Designing a helical minibinder for a fungal MAPEG protein

An arginine stands at one end of the binding site, a positive charge beside a long stretch of mostly nonpolar helical surface. The target that carries it comes from Agaricomycetes and belongs to the membrane-associated proteins in eicosanoid and glutathione metabolism (MAPEG). However plausible they look, all structures and binding effects here are computed, not measured.

Target sequence: MSTTITVPAGFAYLAPAFASTVLLLLGQTINVSRHRKLANIPYPQVYAENKEAEASKAAYIFNCAQRAHQNTLEQLPVLYVTTILTALKYPVVASSALGFWALTRVSYTRGYSTGEPKKRGSFLFKLGSLISVGLIFSSVYVSGAVANFY

Starting binder, 68 residues: DEDEEEEALEESVFEPFAALAALIVKEAEEDGDEDVVEWTREFASASVSMMRGALEYEIRQREEAREQ

Computed backbone of the complex, before any changes:
Amino acid sequence: MSTTITVPAGFAYLAPAFASTVLLLLGQTINVSRHRKLANIPYPQVYAENKEAEASKAAYIFNCAQRAHQNTLEQLPVLYVTTILTALKYPVVASSALGFWALTRVSYTRGYSTGEPKKRGSFLFKLGSLISVGLIFSSVYVSGAVANFY
Amino acid sequence: DEDEEEEALEESVFEPFAALAALIVKEAEEDGDEDVVEWTREFASASVSMMRGALEYEIRQREEAREQ
């Protein structure tokens, strides 16, 4: 006996959105590894110590790259859950939102890693934050709709 | 036609997505870090290609359904 699960039209868009986040994380991991080598920060140390970062620009930049990666990891569970919930009704919107978010994280990561002024990165950082909030609200709305509250 | 409205929505989302991918590449190119630029171009290209593939798949599925 087999089990069948019905998914909404457009569910295929989730695949590229999730794949984009996987590629993002791979790129961030590579970026952290590169800056770790440039700063001579050994494993298993996650961050250079404050004294090291004050004495070395390379160590400071490594810390920024690591913070960007860690921040992304901290946000992904919420992004994945809110995207999946939104996609139960609006799969194209949910998938594009997650894909847009992944793109903004490239700019966010690069801005941290350069240490330079970030006027354009500031805009894309705000855009990514708005996407996150939007997915949270849409996921609550769709959850209520699925439960037939509306 | 409902299929035409849905395809218009999907295309309306795809174009800004591709534009943002191009923008992050342009930002990376302005910084001049060659390794970051190369990775950013590959990431942007892969992301846009995968999204286009999903769009084409969905359009094809709707066309096959209409032929029934």
């Amino acid at each position: 006996m087999s089990t069948t699960i019905t998914v909404p039209a457009g569910f295929a868009y989730l695949a590229p959105a999730f794949a984009s986040t996987v590629l993002l994380l791979l790129g961030q991991t590579i970026n952290v590894s590169r800056h770790r080598k440039l700063a001579n920060i050994p494993y298993p140390q996650v961050y250079a110590e404050n004294k090291e970062a004050e004495a070395s620009k390379a160590a400071y930049i490594f810390n920024c790259a690591q913070r960007a990666h860690q921040n992304t990891l901290e946000q992904l569970p919420v992004l994945y859950v809110t995207t999946i919930l939104t996609a139960l009704k609006y799969p194209v919107v949910a998938s594009s939102a997650l894909g847009f978010w992944a793109l903004t994280r490239v700019s966010y990561t690069r801005g941290y890693s350069t240490g330079e002024p970030k006027k354009r990165g500031s805009f894309l950082f705000k855009l990514g934050s708005l996407i996150s909030v939007g997915l949270i609200f849409s996921s609550v709305y769709v959850s209520g709709a699925v439960a037939n509250f509306y | 036609d409902e299929d035409e409205e849905e395809e218009a929505l999907e295309e309306s989302v795809f174009e800004p997505f591709a534009a943002l991918a191009a923008l992050i590449v342009k930002e990376a190119e302005e910084d001049g870090d060659e390794d970051v630029v190369e990775w950013t171009r590959e990431f942007a290209s892969a992301s846009v290609s995968m999204m286009r593939g999903a769009l084409e798949y969905e359009i094809r599925q709707r066309e096959e359904a209409r032929e029934q």

The arginine is target Arg110. The binder's first helix runs toward it across target Phe100, Leu103 and Val106. After a loop, the second helix runs back past target Leu24, Ser20, Pro16 and Tyr13. Every mutation is in the binder, and each mutant is made from and compared with the template, the best design so far. The template changes only when a mutant improves on it.

1. Glu10Gln and Phe17Met alter the first helix, where Glu10 hydrogen-bonds to target Tyr13 and Phe17 rests against target Gly99, Phe100 and Leu103. Predicted affinity is far lower. No reliable bound structure emerges. Losing the aromatic ring may matter, but its effect cannot be separated from losing the charge.

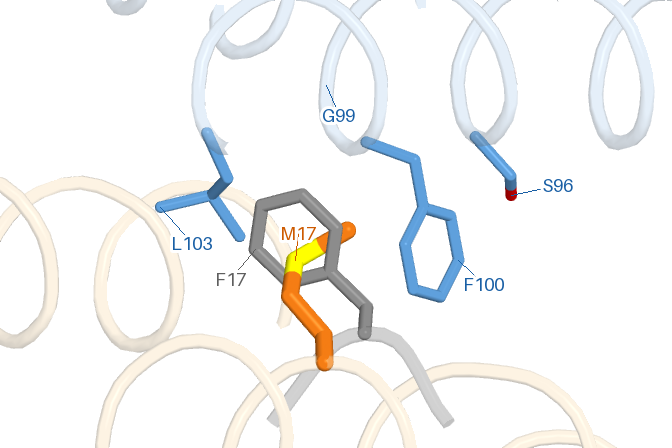
Phe17Met near target Gly99, Phe100 and Leu103, with the old side chain gray, the new one orange and target residues blue. Dashes in these pictures mark polar contacts in a single prediction; the text follows the consensus of the predictions, so the two can differ.

2. This mutant combines Glu27Ser, Phe43Arg and Leu55Tyr. Glu27 pairs with target Arg110, Leu55 touches target Tyr13, and Phe43 sits among target Ser20, Leu23, Leu24, Ala102, Leu103 and Val106. The result is a large predicted loss. The binder's placement becomes uncertain, and a charge in Phe43's nonpolar pocket is one likely cause.

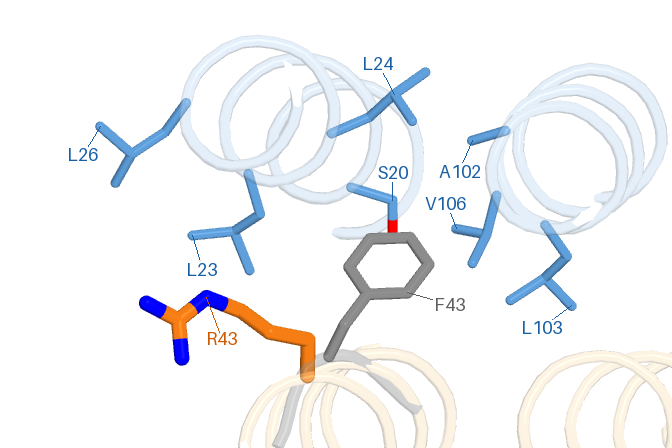
Phe43Arg, laid onto the earlier design's pose, among target Leu23, Leu24, Leu103 and Val106.

3. Asp35Tyr replaces a second-helix residue that only grazes target Arg34. The predicted effect is positive, and this mutant becomes the template. Tyr35 hydrogen-bonds to the backbone of target Gly27 and lies against target Ile30, Asn31 and Arg34. Its ring probably covers surface that the short aspartate cannot reach.

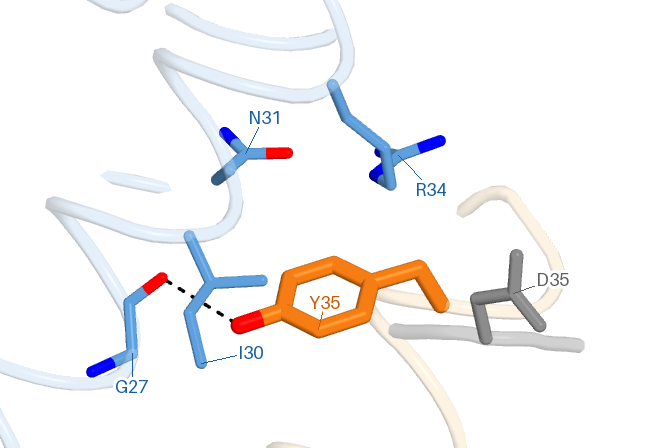
Asp35Tyr beside target Gly27, Ile30, Asn31 and Arg34.

4. Ala28Tyr enlarges a first-helix residue in faint contact with target Arg110. Predicted affinity is about the same. Tyr28 meets target Val106, Ser107 and Arg110, but binder Glu27 loses its hydrogen bond and salt bridge, so the changes may cancel.

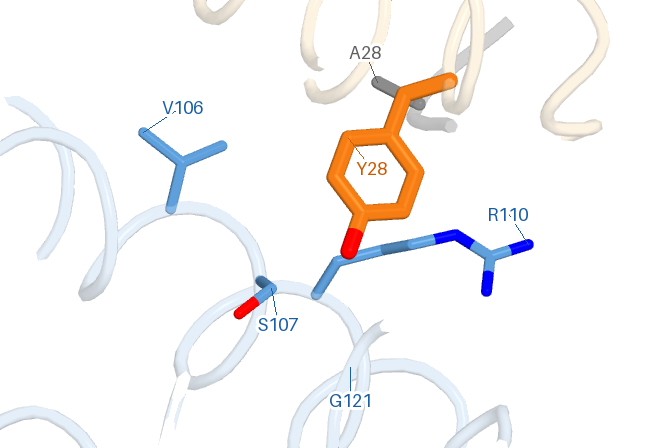
Ala28Tyr with target Val106, Ser107 and Arg110.

5. Tyr35Met and Met50Thr change the ring beside target Ile30 and Asn31 and the side chain covering target Pro16 and Ala19. A large predicted loss follows. The complex cannot be modelled with confidence. Giving up the tyrosine's hydrogen bond and shortening residue 50 could both contribute.

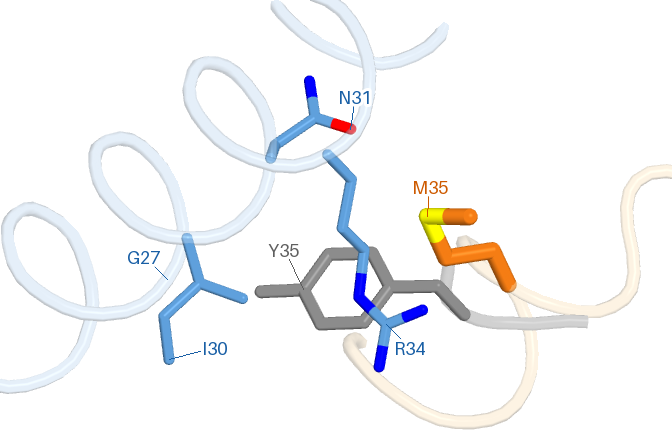
Tyr35Met beside target Gly27, Ile30, Asn31 and Arg34.

6. Phe17Glu replaces the ring against target Phe100 and Leu103, while Glu27Ser replaces the partner of target Ser107 and Arg110. The predicted effect is strongly negative, with no dependable pose. Glutamate probably suits the nonpolar patch poorly, and serine cannot form a salt bridge.

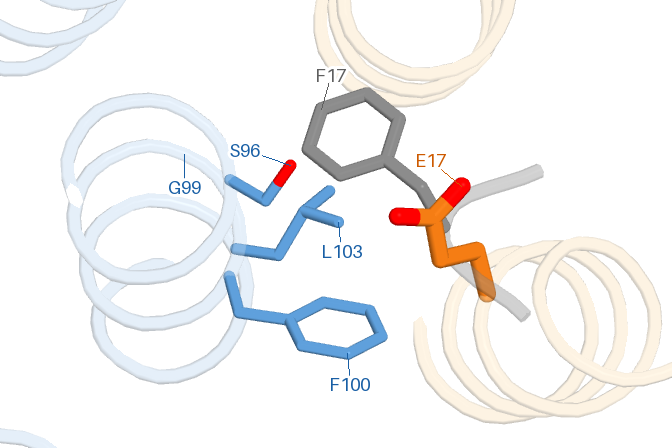
Phe17Glu near target Gly99, Phe100 and Leu103.

7. Glu27Tyr and Asp33Leu exchange acids that form salt bridges with target Arg110 and Arg34, respectively. Predicted affinity is much lower. The new contacts cannot be trusted, but removing a charged partner from both arginines is a plausible cost.

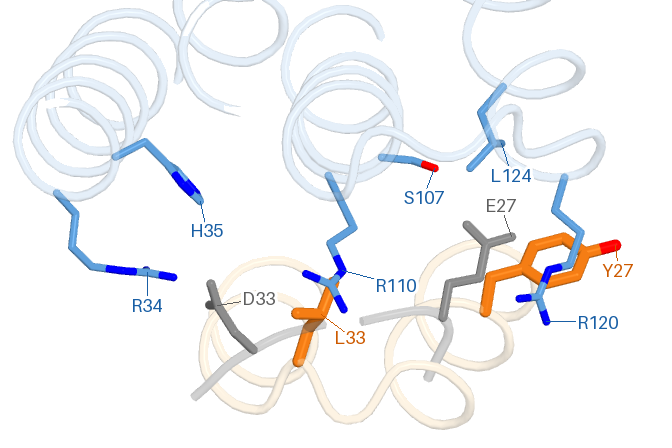
Glu27Tyr and Asp33Leu with target Arg34, Ser107 and Arg110.

8. Tyr35Glu, Val36Glu and Thr40Phe all fall in the second helix. Tyr35 lies along target Ile30 and Arg34, Val36 touches target Arg110, and Thr40 touches target Val106. Together they bring a large predicted loss and leave the binding mode unresolved. The nearby arginines apparently do not rescue the new acids, though crowding by Phe40 could also be responsible.

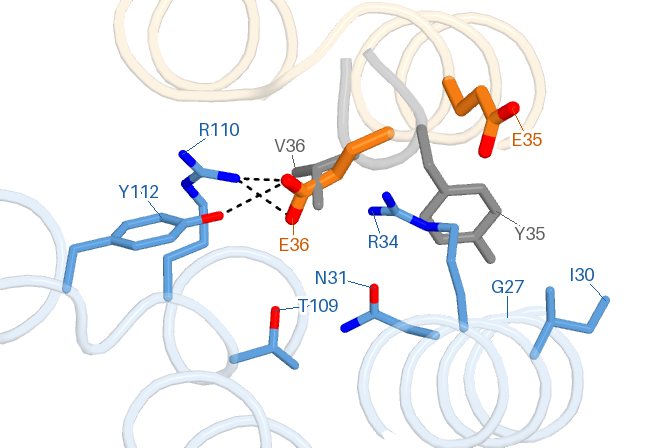
Tyr35Glu and Val36Glu near target Ile30, Arg34 and Arg110.

9. Asp31Tyr changes a loop residue that forms a salt bridge with target Arg110. The predicted effect is neutral. Tyr31 contacts target Arg110, Glu116 and Pro117, and binder Glu30 gains a salt bridge with target Arg120. These contacts may repay the lost charge pair.

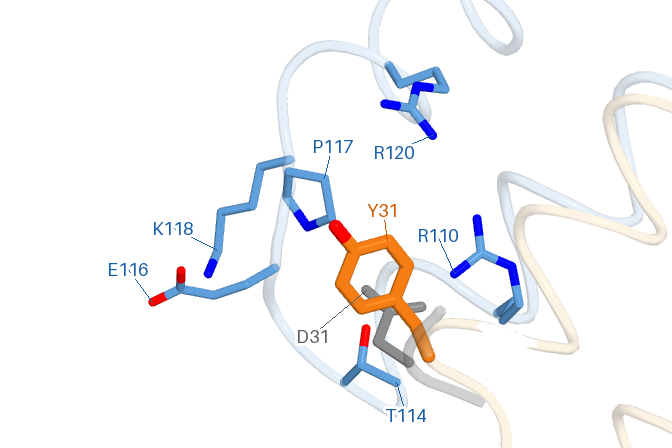
Asp31Tyr with target Arg110, Glu116 and Pro117.

10. Tyr35Asp, Phe43Leu and Glu64Arg change the ring beside target Ile30, the ring between target Leu23 and Leu103, and a residue with no lasting target contact. Predicted affinity is far lower, and no convincing complex forms. Returning to Asp35 undoes an earlier predicted gain, and leucine may underfill the pocket.

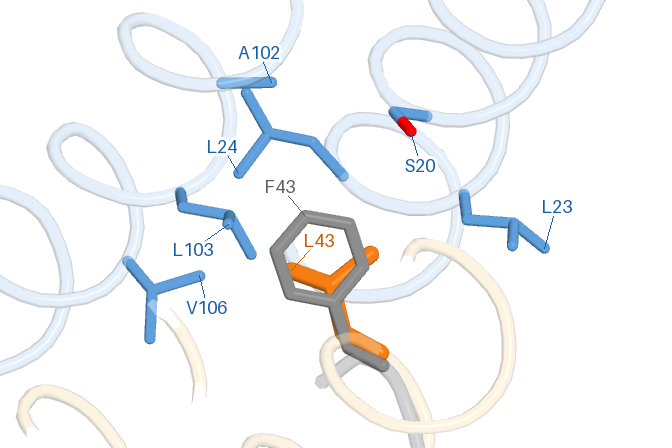
Phe43Leu among target Ser20, Leu23, Leu24, Leu103 and Val106.

11. Ile24Tyr comes with Asp33Tyr. Ile24 sits against target Leu103 and Val106, and Asp33 pairs with target Arg34. The predicted loss is large. Tyr24 reaches target Leu103, Thr104 and Ser107 and hydrogen-bonds to the backbone of target Leu124, while Tyr33 touches target Thr114. The lost salt bridge, or binder Leu20's lost contact with target Leu103, may outweigh these additions.

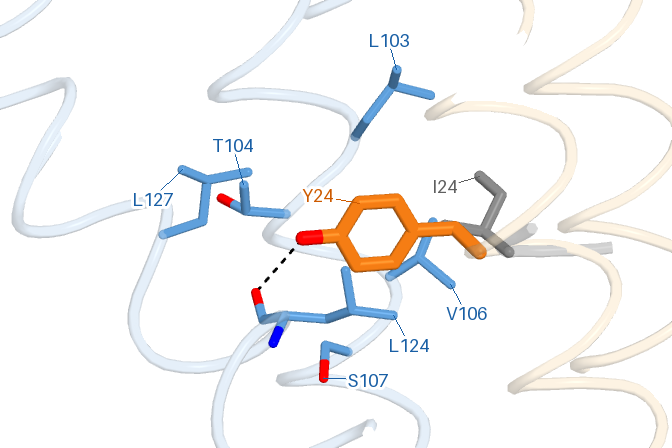
Ile24Tyr near target Leu103, Thr104, Ser107 and Leu124.

12. Ala21Val and Ile24Met alter neighbors on target Leu103, with Ile24 also touching target Val106. Predicted affinity is essentially unchanged. Both new residues keep those partners. Elsewhere, binder Leu23 gains target Phe123 and Leu124, while binder Phe17 leaves target Gly99. This face seems to tolerate modest nonpolar substitutions.

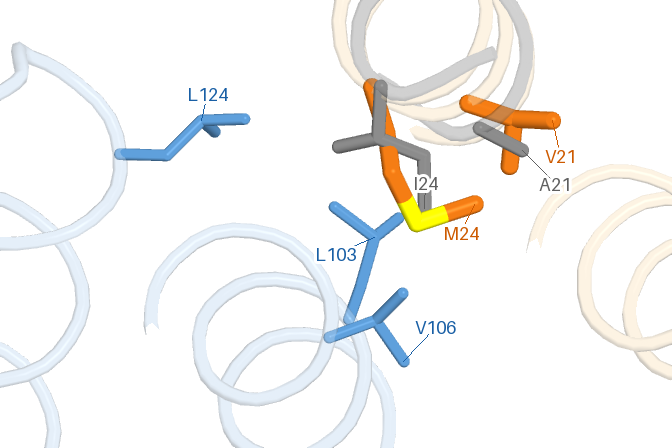
Ile24Met and Ala21Val with target Leu103, Val106 and Leu124.

13. Glu10Val changes a residue against target Tyr13 and Val92, and Trp39Phe changes one against target Leu24, Gly27 and Val106. There is no clear predicted gain or loss. Val10 keeps the same neighbors, and Phe39 meets target Leu23 and Gly27, suggesting that neither the charge nor the larger ring is essential.

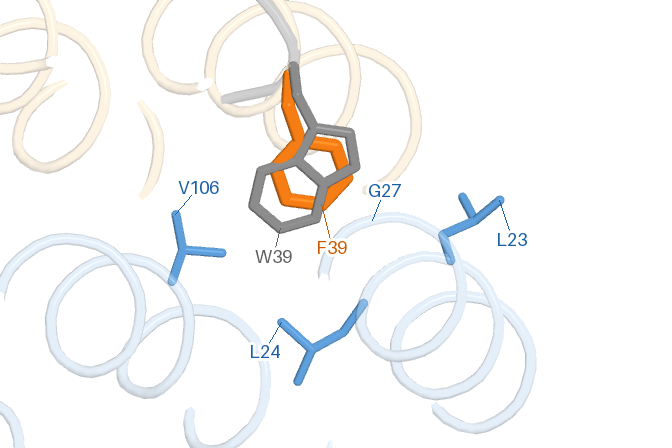
Trp39Phe near target Leu23, Leu24, Gly27 and Val106.

14. Trp39Asn and Phe43Trp change neighboring rings that both touch target Leu24 and Val106. The predicted effect is strongly negative. The binder finds no well-defined position. Asparagine may give up too much nonpolar surface, tryptophan may overfill the pocket, or both.

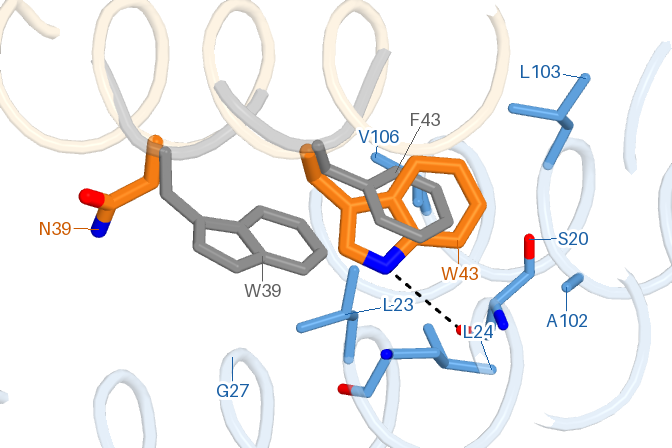
Phe43Trp and Trp39Asn among target Leu23, Leu24, Gly27, Leu103 and Val106.

15. Pro16Gly and Ile24Val lie in the first helix, where binder Pro16 contacts target Phe100 and Ile24 contacts target Leu103 and Val106. A large predicted gain makes this the template. Gly16 hardly reaches Phe100, Val24 meets target Val106 and Ser107, and binder Trp39 gains a hydrogen bond to the backbone of target Leu23. Removing a helical proline or trimming residue 24 may let the helices seat better, but neither mutation is tested alone.

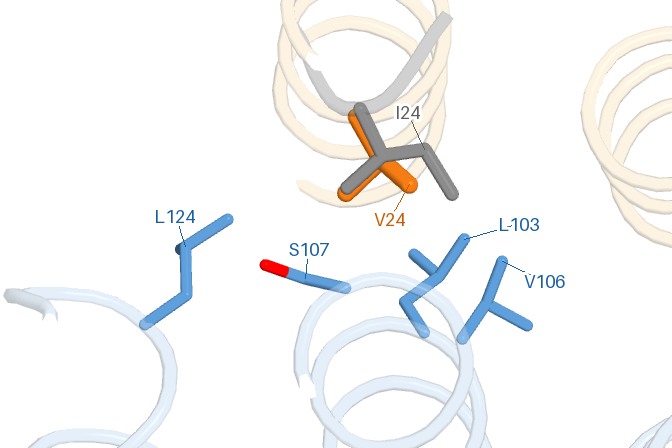
Ile24Val beside target Leu103, Val106 and Ser107.

16. Trp39Phe, now alone, replaces a ring that hydrogen-bonds to target Leu23 and touches target Leu24, Gly27, Val106 and Thr109. Predicted affinity holds roughly steady. Phe39 lies against target Leu23, Gly27 and Val106, and binder Ser47 gains a hydrogen bond to target Ser20. The tryptophan's hydrogen bond appears dispensable.

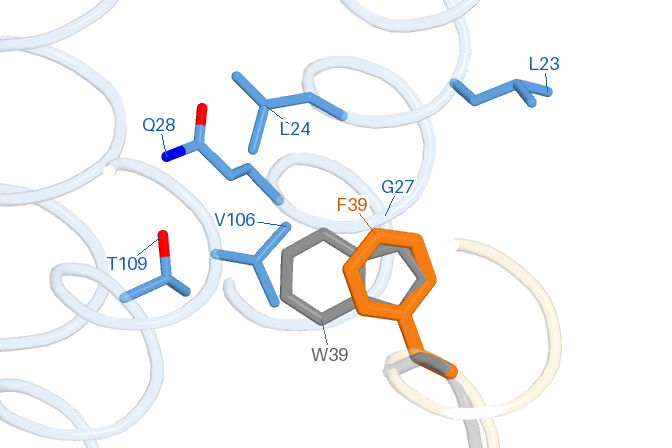
Trp39Phe with target Leu23, Gly27, Val106 and Thr109.

17. This mutant joins Val13Leu and Val36Met to Trp39Phe. Val13 skims target Ser96 and Phe100, Val36 touches target Arg110, and Trp39 spans target Gly27 and Val106. Predicted affinity is higher, and all three mutations enter the template. Leu13 settles against target Ser96, Met36 reaches target Thr109 as well as Arg110, and Phe39 retains Gly27 and Val106. Since Trp39Phe alone is neutral, the longer side chain at 13, 36 or both probably supplies the benefit.

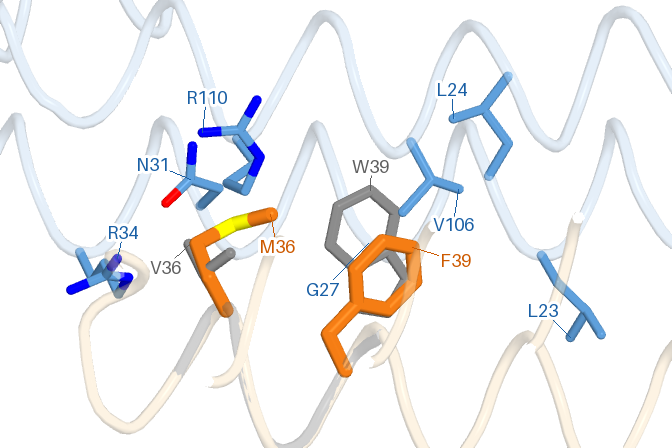
Trp39Phe and Val36Met near target Gly27, Val106 and Arg110.

18. Glu27Met, Met36Ile and Glu58Ala affect both ends of the interface. Glu27 bonds to target Ser107 and Arg110, Met36 covers target Thr109 and Arg110, and Glu58 hydrogen-bonds to the backbone of target Gly10, Phe11 and Ala12. The predicted effect is negative. Met27 touches target Arg110 and Leu124, Ile36 keeps only Arg110, and Ala58 just brushes target Tyr13. Lost polar bonds are a likely cause, although the shorter reach at 36 may contribute.

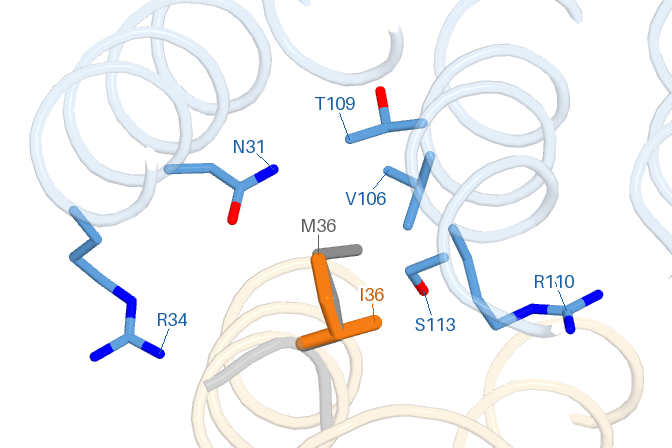
Met36Ile beside target Thr109, Arg110 and Ser113.

The best design is mutant 17, with far higher predicted affinity than the start and a confidently modelled interface. It carries Val13Leu, Pro16Gly, Ile24Val, Asp35Tyr, Val36Met and Trp39Phe.

Final sequence: DEDEEEEALEESLFEGFAALAALVVKEAEEDGDEYMVEFTREFASASVSMMRGALEYEIRQREEAREQ

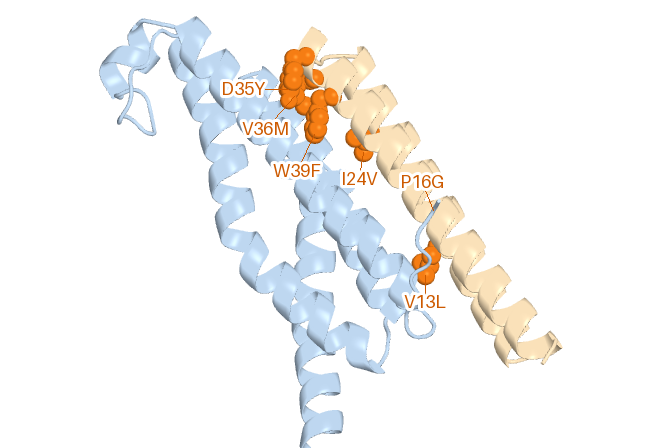
The whole final complex, with the target pale blue, the binder pale orange and side chains that differ from the start as orange spheres.

The predictions favor a nonpolar core in which binder Phe17 lies against target Phe100 and Leu103, and binder Phe43 fills the pocket between the target's helices. Every mutant that replaces either ring shows a large predicted loss, though always alongside other mutations. Binder position 39 accepts phenylalanine or tryptophan. The clearest individual preference is for tyrosine over aspartate at 35. Glycine at 16 and valine at 24 are favored as a pair, as are leucine at 13 and methionine at 36 in the presence of Phe39.

Around this core, the predictions favor keeping binder Glu27 by target Arg110, Asp33 by target Arg34, and Glu58 by the backbone of target Gly10 to Ala12, again on the evidence of combined mutations. The binder's acids at 10 and 31 appear replaceable. The changes to avoid are charges at 17 or 43, resizing the ring at 43, and probably bulky aromatics at 24 or 40, along with combinations that give up the salt bridges at 27 or 33.